# Shaping a nanobody against a RelE-like toxin

The starting design is a nanobody with no well-defined position on its target, the bacterial RelE-like cytotoxic translational repressor of a toxin-antitoxin system. All structures and binding outcomes here come from prediction, not from experiment.

Target sequence: MAYTSTVKYAPMSLVEMPEFTERAEELLSEEQCYELLTHIAQNPECGDVMPGTGGVRKLRWALAGKGKRGGARVIYYYHDRHMPILLITMYPKSAKRDLSQAEKNELKKLMPVLVTTYKSRRRGER

Starting nanobody: QVQLQESGGGLVQPGGSLRLSCTASESLSSLHKVGWYRQISGKERELVARIGIFTGRTDYSDSVKGRFTITRDNTKNTVYLQMNSLKRGDTAVYYCNAVRLRFTYSEDIWGQGTQVTVSS

Computed backbone of the complex, before any changes:
Amino acid sequence: MAYTSTVKYAPMSLVEMPEFTERAEELLSEEQCYELLTHIAQNPECGDVMPGTGGVRKLRWALAGKGKRGGARVIYYYHDRHMPILLITMYPKSAKRDLSQAEKNELKKLMPVLVTTYKSRRRGER
Amino acid sequence: QVQLQESGGGLVQPGGSLRLSCTASESLSSLHKVGWYRQISGKERELVARIGIFTGRTDYSDSVKGRFTITRDNTKNTVYLQMNSLKRGDTAVYYCNAVRLRFTYSEDIWGQGTQVTVSS
């Protein structure tokens, strides 16, 4: 699902990958999800780049009145302003400390493919 | 590569109880939802009970509400189905199912099934 907000500065479009959609629905109310998505769309570099992932970012996000210590991790990819931000997954800190090395390796292989595929579709179609 | 192993099926009299176990070969934290489906002879598989791994939220079919309870033990990578007040209509093969999320798709993983027979 693509998400776009209108502000004075051209906000980033968002695309939810299937895992993110399922996790966000499980962990967030509709209003909380809107707040998260708006924040990322307005601040695409707010998360820290995760080593070994090809540029995937991890954002710490507060859940239901909990501080950042009790919050969630939001995993997303920001390439540049010409491509939507890819929302990859989300998990509560209490259930998962970090992505496994296998998951990080998978992301490292996947992100260049998605960038190339997106840019090829734009050139070939539009 | 997640494997699911069911146990606890068997023969029981009406009104009796059984507890099914489903043990995953990996941490439950790698899974989204784990639950039980059953296949009554001549019918399609139907949901019995399901638990969300991160939230603990449960979902039950109407036919088992109040009689069956699903729980999890993350330290044993195991999900349990406590079946009380069993009826002849509960006779079925019970399958453990797990939903594993991959970044671009979801995957259903199935156990081999365990027979529950409620004797007449």
């Amino acid at each position: 699902m693509a998400y776009t907000s209108t502000v004075k500065y051209a906000p980033m479009s968002l695309v939810e990958m299937p895992e993110f959609t399922e996790r966000a629905e499980e962990l967030l109310s509709e209003e909380q999800c809107y707040e998260l998505l708006t924040h990322i769309a307005q601040n695409p570099e707010c998360g820290d780049v995760m080593p070994g992932t090809g540029g995937v970012r991890k954002l710490r996000w507060a859940l239901a009145g909990k501080g950042k210590r009790g919050g969630a991790r939001v995993i997303y990819y920001y390439h540049d302003r010409h491509m939507p931000i890819l929302l990859i997954t989300m998990y509560p800190k209490s259930a998962k400390r970090d992505l496994s090395q296998a998951e990080k390796n998978e992301l490292k292989k996947l992100m260049p493919v998605l960038v190339t595929t997106y840019k090829s579709r734009r050139r070939g179609e539009r | 590569q997640v494997q699911l192993q069911e146990s606890g099926g068997g023969l029981v009299q009406p009104g009796g109880s059984l507890r099914l176990s489903c043990t995953a070969s990996e941490s439950l934290s790698s899974l989204h939802k784990v639950g039980w489906y059953r296949q009554i002879s001549g019918k399609e598989r139907e949901l019995v009970a399901r638990i969300g791994i991160f939230t603990g939220r449960t979902d039950y079919s109407d036919s088992v509400k109040g009689r069956f309870t699903i729980t999890r033990d993350n330290t044993k990578n195991t999900v349990y189905l406590q079946m009380n007040s069993l009826k002849r209509g509960d006779t079925a093969v019970y399958y453990c199912n797990a939903v594993r999320l991959r970044f671009t798709y979801s995957e259903d993983i199935w156990g081999q099934g365990t027979q529950v027979t409620v004797s007449s």

Residues are numbered sequentially along each chain, not by an antibody scheme. Every mutation is in the nanobody, and each mutant is built on and compared with the best design so far.

## The CDR3 loop

What happens when Tyr105Trp puts a larger ring in CDR3? Predicted binding is stronger, and the mutation is kept. The nanobody now settles into a defined position, yet Trp105 makes no lasting contact with the target. It may help indirectly by shaping the loop, but the contacts do not explain the gain.

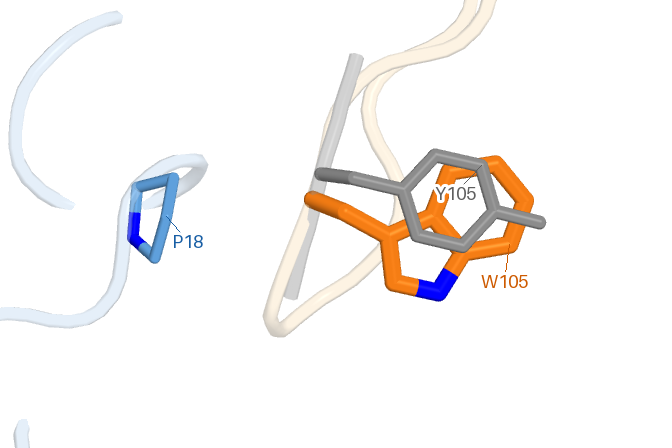
Tyr105Trp near target Pro18, with the old side chain in gray, the new one in orange and target residues in blue. The close-ups each come from a single predicted structure, whose polar contacts are dashed; a bond that most other predictions lack is treated as absent in the text.

What about Leu101His, Phe103Trp and Thr104Leu together, in the same loop? The combination is predicted to impair binding, and the placement becomes uncertain. Beforehand, Leu101 lies against target Glu19, Glu22 and Arg23, while Thr104 grazes Met17, Pro18 and Leu110. Phe103 hydrogen-bonds through its backbone to target Glu19 and nestles among Ile88, Glu103, Glu106, Leu107 and Leu110. Any of the three mutations could be responsible.

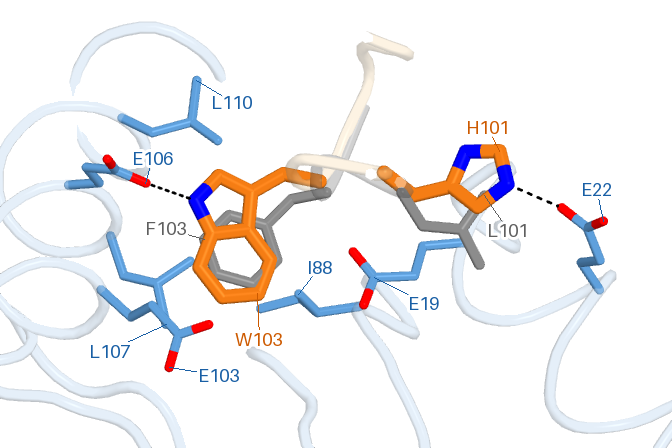
Phe103Trp and Leu101His with target Glu19, Glu22, Ile88, Glu103, Glu106, Leu107 and Leu110.

How does Phe103Tyr fare alone? Predicted binding is essentially unchanged, so Phe103 stays. Tyrosine preserves the backbone bonds to target Glu19 and the packing on Ile88, Glu106, Leu107 and Leu110, though not on Glu103. The site seems to accept a hydroxyl without rewarding it.

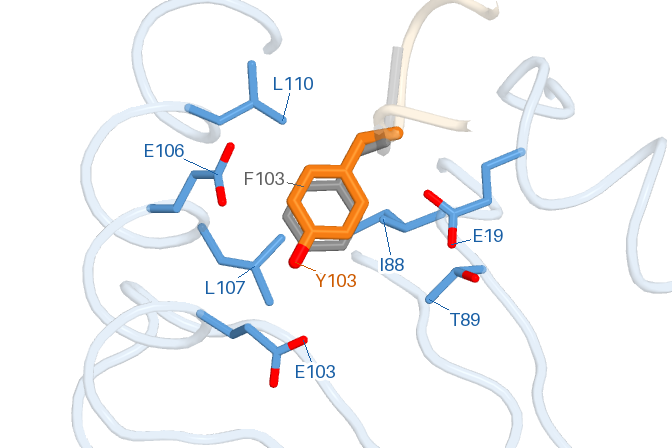
Phe103Tyr with target Glu19, Ile88, Thr89, Glu103, Glu106, Leu107 and Leu110.

## CDR1 and CDR2 beside the target helix

What follows from His32Phe and Lys33Arg in CDR1, combined with Phe54Glu in CDR2? This mutant is expected to enhance affinity, and all three mutations carry forward. Position 32 trades a hydrogen bond to target Arg23 for packing across Glu22, Arg23 and Glu26. Arg33 forms a salt bridge with target Glu22, where lysine had no stable partner. Position 54 gives up aromatic packing on target Arg23, Tyr91, Pro92 and Ala95 for a salt bridge with Arg23. Matching the helix's charges plausibly helps, though this mutant cannot apportion the credit.

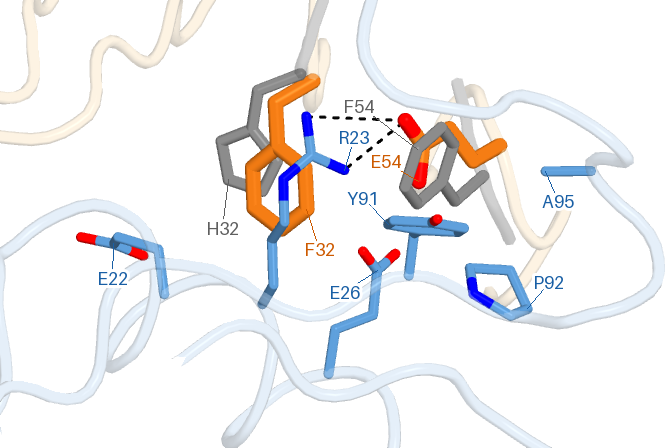
Phe54Glu and His32Phe with target Glu22, Arg23, Glu26, Tyr91, Pro92 and Ala95.

And if Phe32His reverses just one of those mutations? The reversal is computed to be unfavorable. Histidine rests on target Arg23 but loses Glu22 and Glu26, even as Glu54 picks up a contact with target Ala95. Phe32 therefore contributes in its own right, probably by covering the nonpolar stems of those charged side chains.

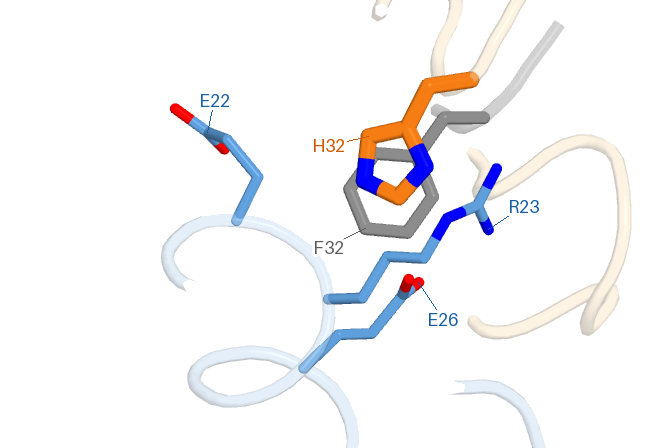
Phe32His with target Glu22, Arg23 and Glu26.

## Positions 101 to 103 of CDR3

What does Arg102Phe do? It is computed to be roughly neutral and is not adopted. Arginine's salt bridge with target Glu106 gives way to a faint touch on Glu19, and Phe103 loses its hydrogen bond to the Glu19 backbone. Apparently neither interaction is essential.

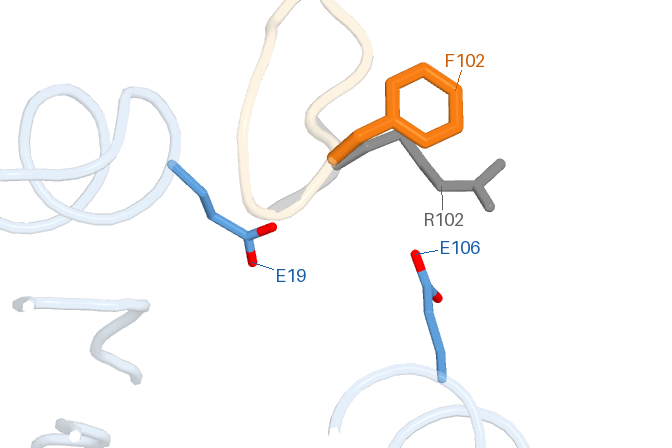
Arg102Phe with target Glu19 and Glu106.

How about Phe103Pro, next door? It is predicted to destabilize the complex severely, and the nanobody can no longer be placed reliably. Proline lacks both a backbone NH to donate toward target Glu19 and an aromatic ring to reach Ile88 and Leu107. Tyrosine retains both features, which may be why it is tolerated.

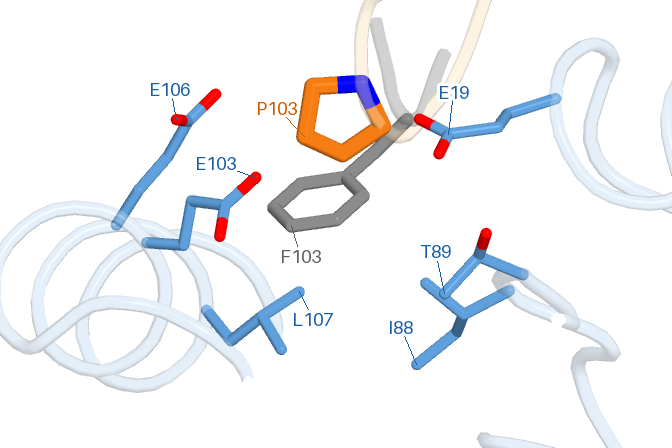
Phe103Pro laid onto the earlier design's pose, with target Glu19, Ile88, Thr89, Glu103, Glu106 and Leu107.

What if Leu101Tyr makes position 101 larger? Predicted binding is much weaker. Leucine fits against target Glu19, Glu22 and Arg23, whereas the tyrosine mutant finds no clear position. A long, rigid ring may be too much for that space.

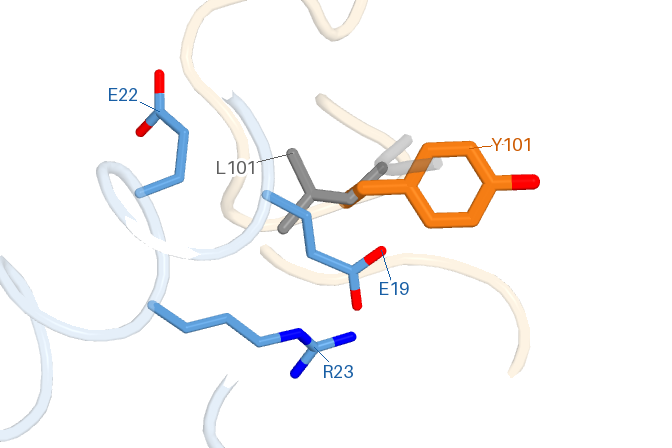
Leu101Tyr laid onto the earlier design's pose, with target Glu19, Glu22 and Arg23.

And if Leu101Ala makes it smaller? This is expected to reduce affinity sharply, again leaving the placement unresolved. A methyl group probably cannot cover the same stretch of helix. Together, the two mutants suggest a close fit for a medium-sized hydrophobic side chain.

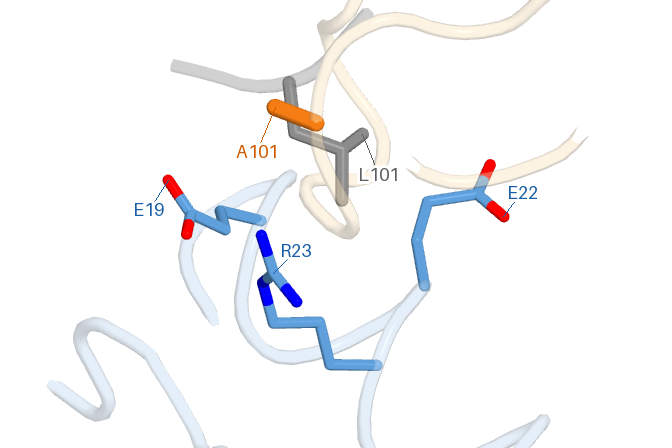
Leu101Ala laid onto the earlier design's pose, with target Glu19, Glu22 and Arg23.

## Around target Glu22, Arg23 and Glu26

How does Phe32Leu compare in CDR1? It is computed to be highly unfavorable, with no dependable arrangement to replace phenylalanine's packing on target Glu22, Arg23 and Glu26. Hydrophobicity alone seems insufficient. Since histidine also falls short, the position appears to want a broad, flat, nonpolar ring.

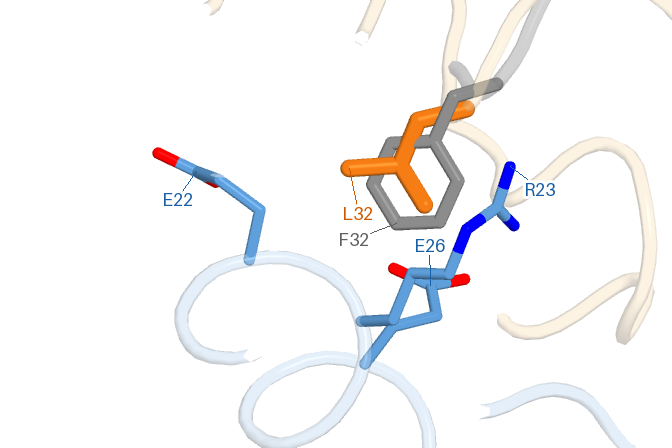
Phe32Leu with target Glu22, Arg23 and Glu26.

What comes of combining Gly52Leu in CDR2 with Leu101Gly and Trp105Ser in CDR3? The mutant is predicted to impair binding greatly, and its position is ill defined. Beforehand, Gly52 and Trp105 only brush target Glu26 and Pro18, respectively. Losing Leu101's packing could be enough, given the alanine result, but the three effects cannot be separated.

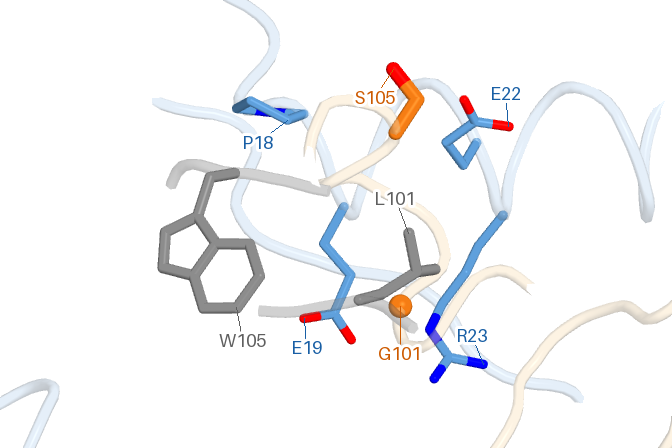
Leu101Gly and Trp105Ser laid onto the earlier design's pose, with target Pro18, Glu19, Glu22 and Arg23.

What does Gly52Arg do by itself? Predicted binding stays about level, and glycine remains. Arginine lies along target Glu26 and forms a salt bridge with it, but also brings positive charge close to target Arg23. Meanwhile, Glu54 loses its bridge to Arg23, Leu101 its packing on Arg23, and Thr55 its hydrogen bond to Glu26. The gains and losses seem to cancel.

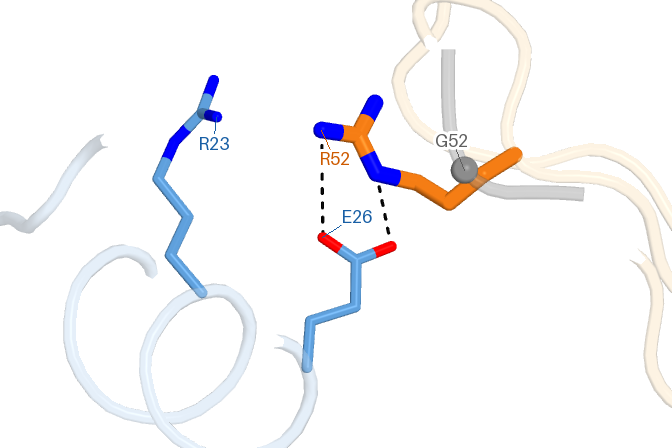
Gly52Arg with target Arg23 and Glu26.

## The contacts of CDR2 and CDR3

What about Arg102His in CDR3? It is predicted to stabilize the complex and joins the best design so far. Like phenylalanine, histidine gives up the salt bridge with target Glu106 and merely skims Glu19. Elsewhere, Arg57 gains a hydrogen bond to the backbone of target Glu25, and Phe103 packs against Glu19 while losing its bond to that residue's backbone. Thr104 loses its packing on target Met17. A subtle repositioning may be the benefit, since histidine's own contacts do not explain its edge over phenylalanine.

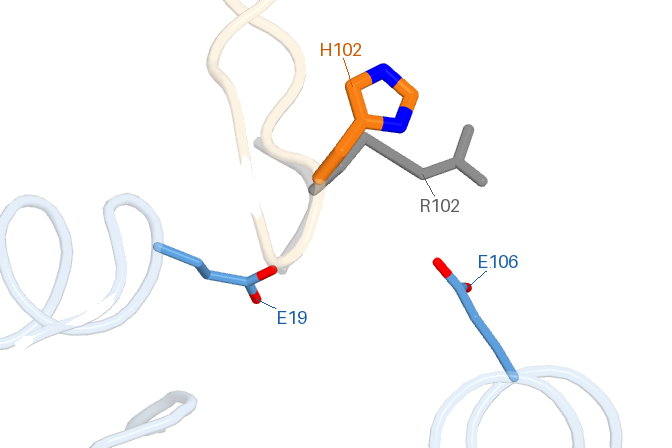
Arg102His with target Glu19 and Glu106.

What happens with Thr55Gly in CDR2? Predicted binding becomes far weaker, and no convincing placement remains. Threonine both hydrogen-bonds to target Glu26 and rests against it. Glycine removes that side chain and may also loosen the loop.

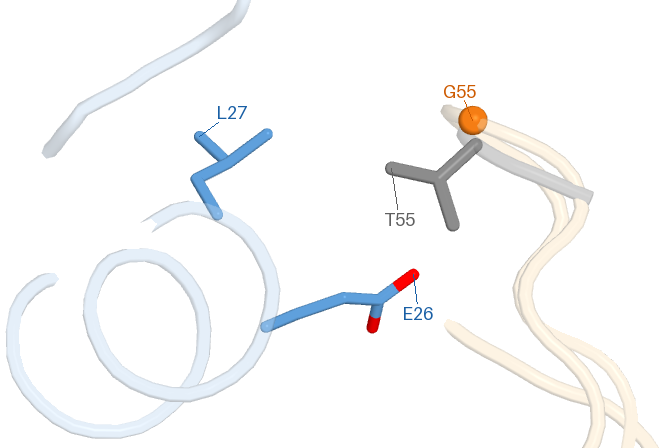
Thr55Gly laid onto the earlier design's pose, with target Glu26 and Leu27.

And Glu54Pro, one residue earlier? It is expected to reduce affinity substantially. Glutamate's salt bridge with target Arg23 and its contact with Ala95 are replaced by packing on Pro92, while Arg57 comes to rest on target Glu26. These contacts apparently cannot compensate, and proline may also distort CDR2.

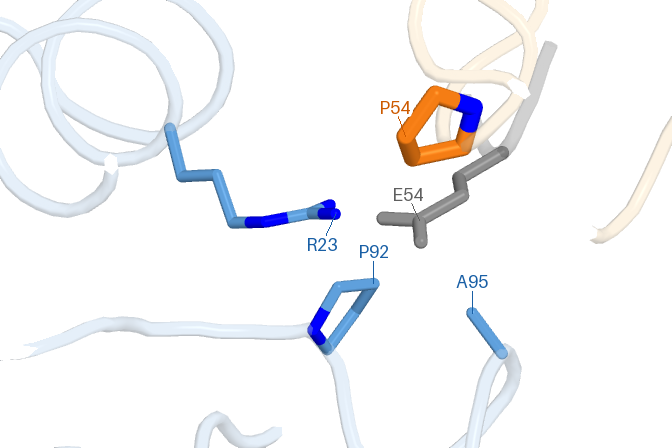
Glu54Pro with target Arg23, Pro92 and Ala95.

What does Ser106Lys do in CDR3? It is predicted to improve binding and is kept. Serine hardly reaches target Glu22, whereas lysine lies along it and forms a salt bridge. Length and positive charge likely both suit this acidic spot, which Arg33 also engages.

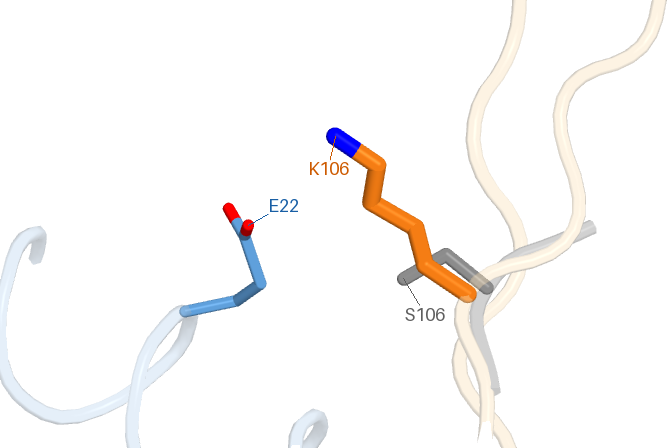
Ser106Lys with target Glu22.

## The assembled interface

The best design overall carries His32Phe, Lys33Arg, Phe54Glu, Arg102His, Tyr105Trp and Ser106Lys. Its predicted binding is far stronger than the starting design's, although confidence in the modelled interface is only moderate.

Final nanobody: QVQLQESGGGLVQPGGSLRLSCTASESLSSLFRVGWYRQISGKERELVARIGIETGRTDYSDSVKGRFTITRDNTKNTVYLQMNSLKRGDTAVYYCNAVRLHFTWKEDIWGQGTQVTVSS

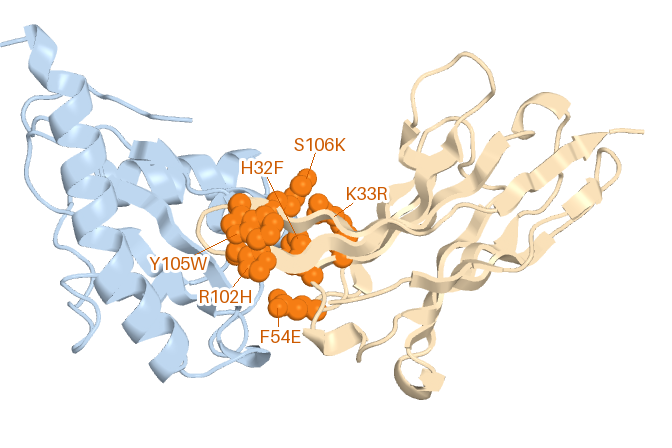
The final complex, with the target in pale blue, the nanobody in pale orange and side chains that differ from the start as orange spheres.

What, then, does this target want? The predictions favor a binder that covers the helix from Glu19 to Glu26 with well-fitted nonpolar groups: a phenylalanine ring at nanobody position 32 and leucine at 101. Around them, they favor complementary partners, with Arg33 and Lys106 for target Glu22, Glu54 for Arg23, and the hydroxyl of Thr55 for Glu26. Arg50 and Arg57 also engage target Glu25, though neither is tested by mutation.

Position 103 suits phenylalanine or tyrosine, with its backbone bonded to target Glu19 and its ring against Ile88 and Leu107. Trp105 and His102 are favored despite little direct contact.

The predictions argue against proline at 54 or 103, glycine at 55, leucine or histidine at 32, and a much larger or smaller residue at 101. They give no reward for an extra salt bridge that crowds target Arg23 with like charge and displaces existing contacts.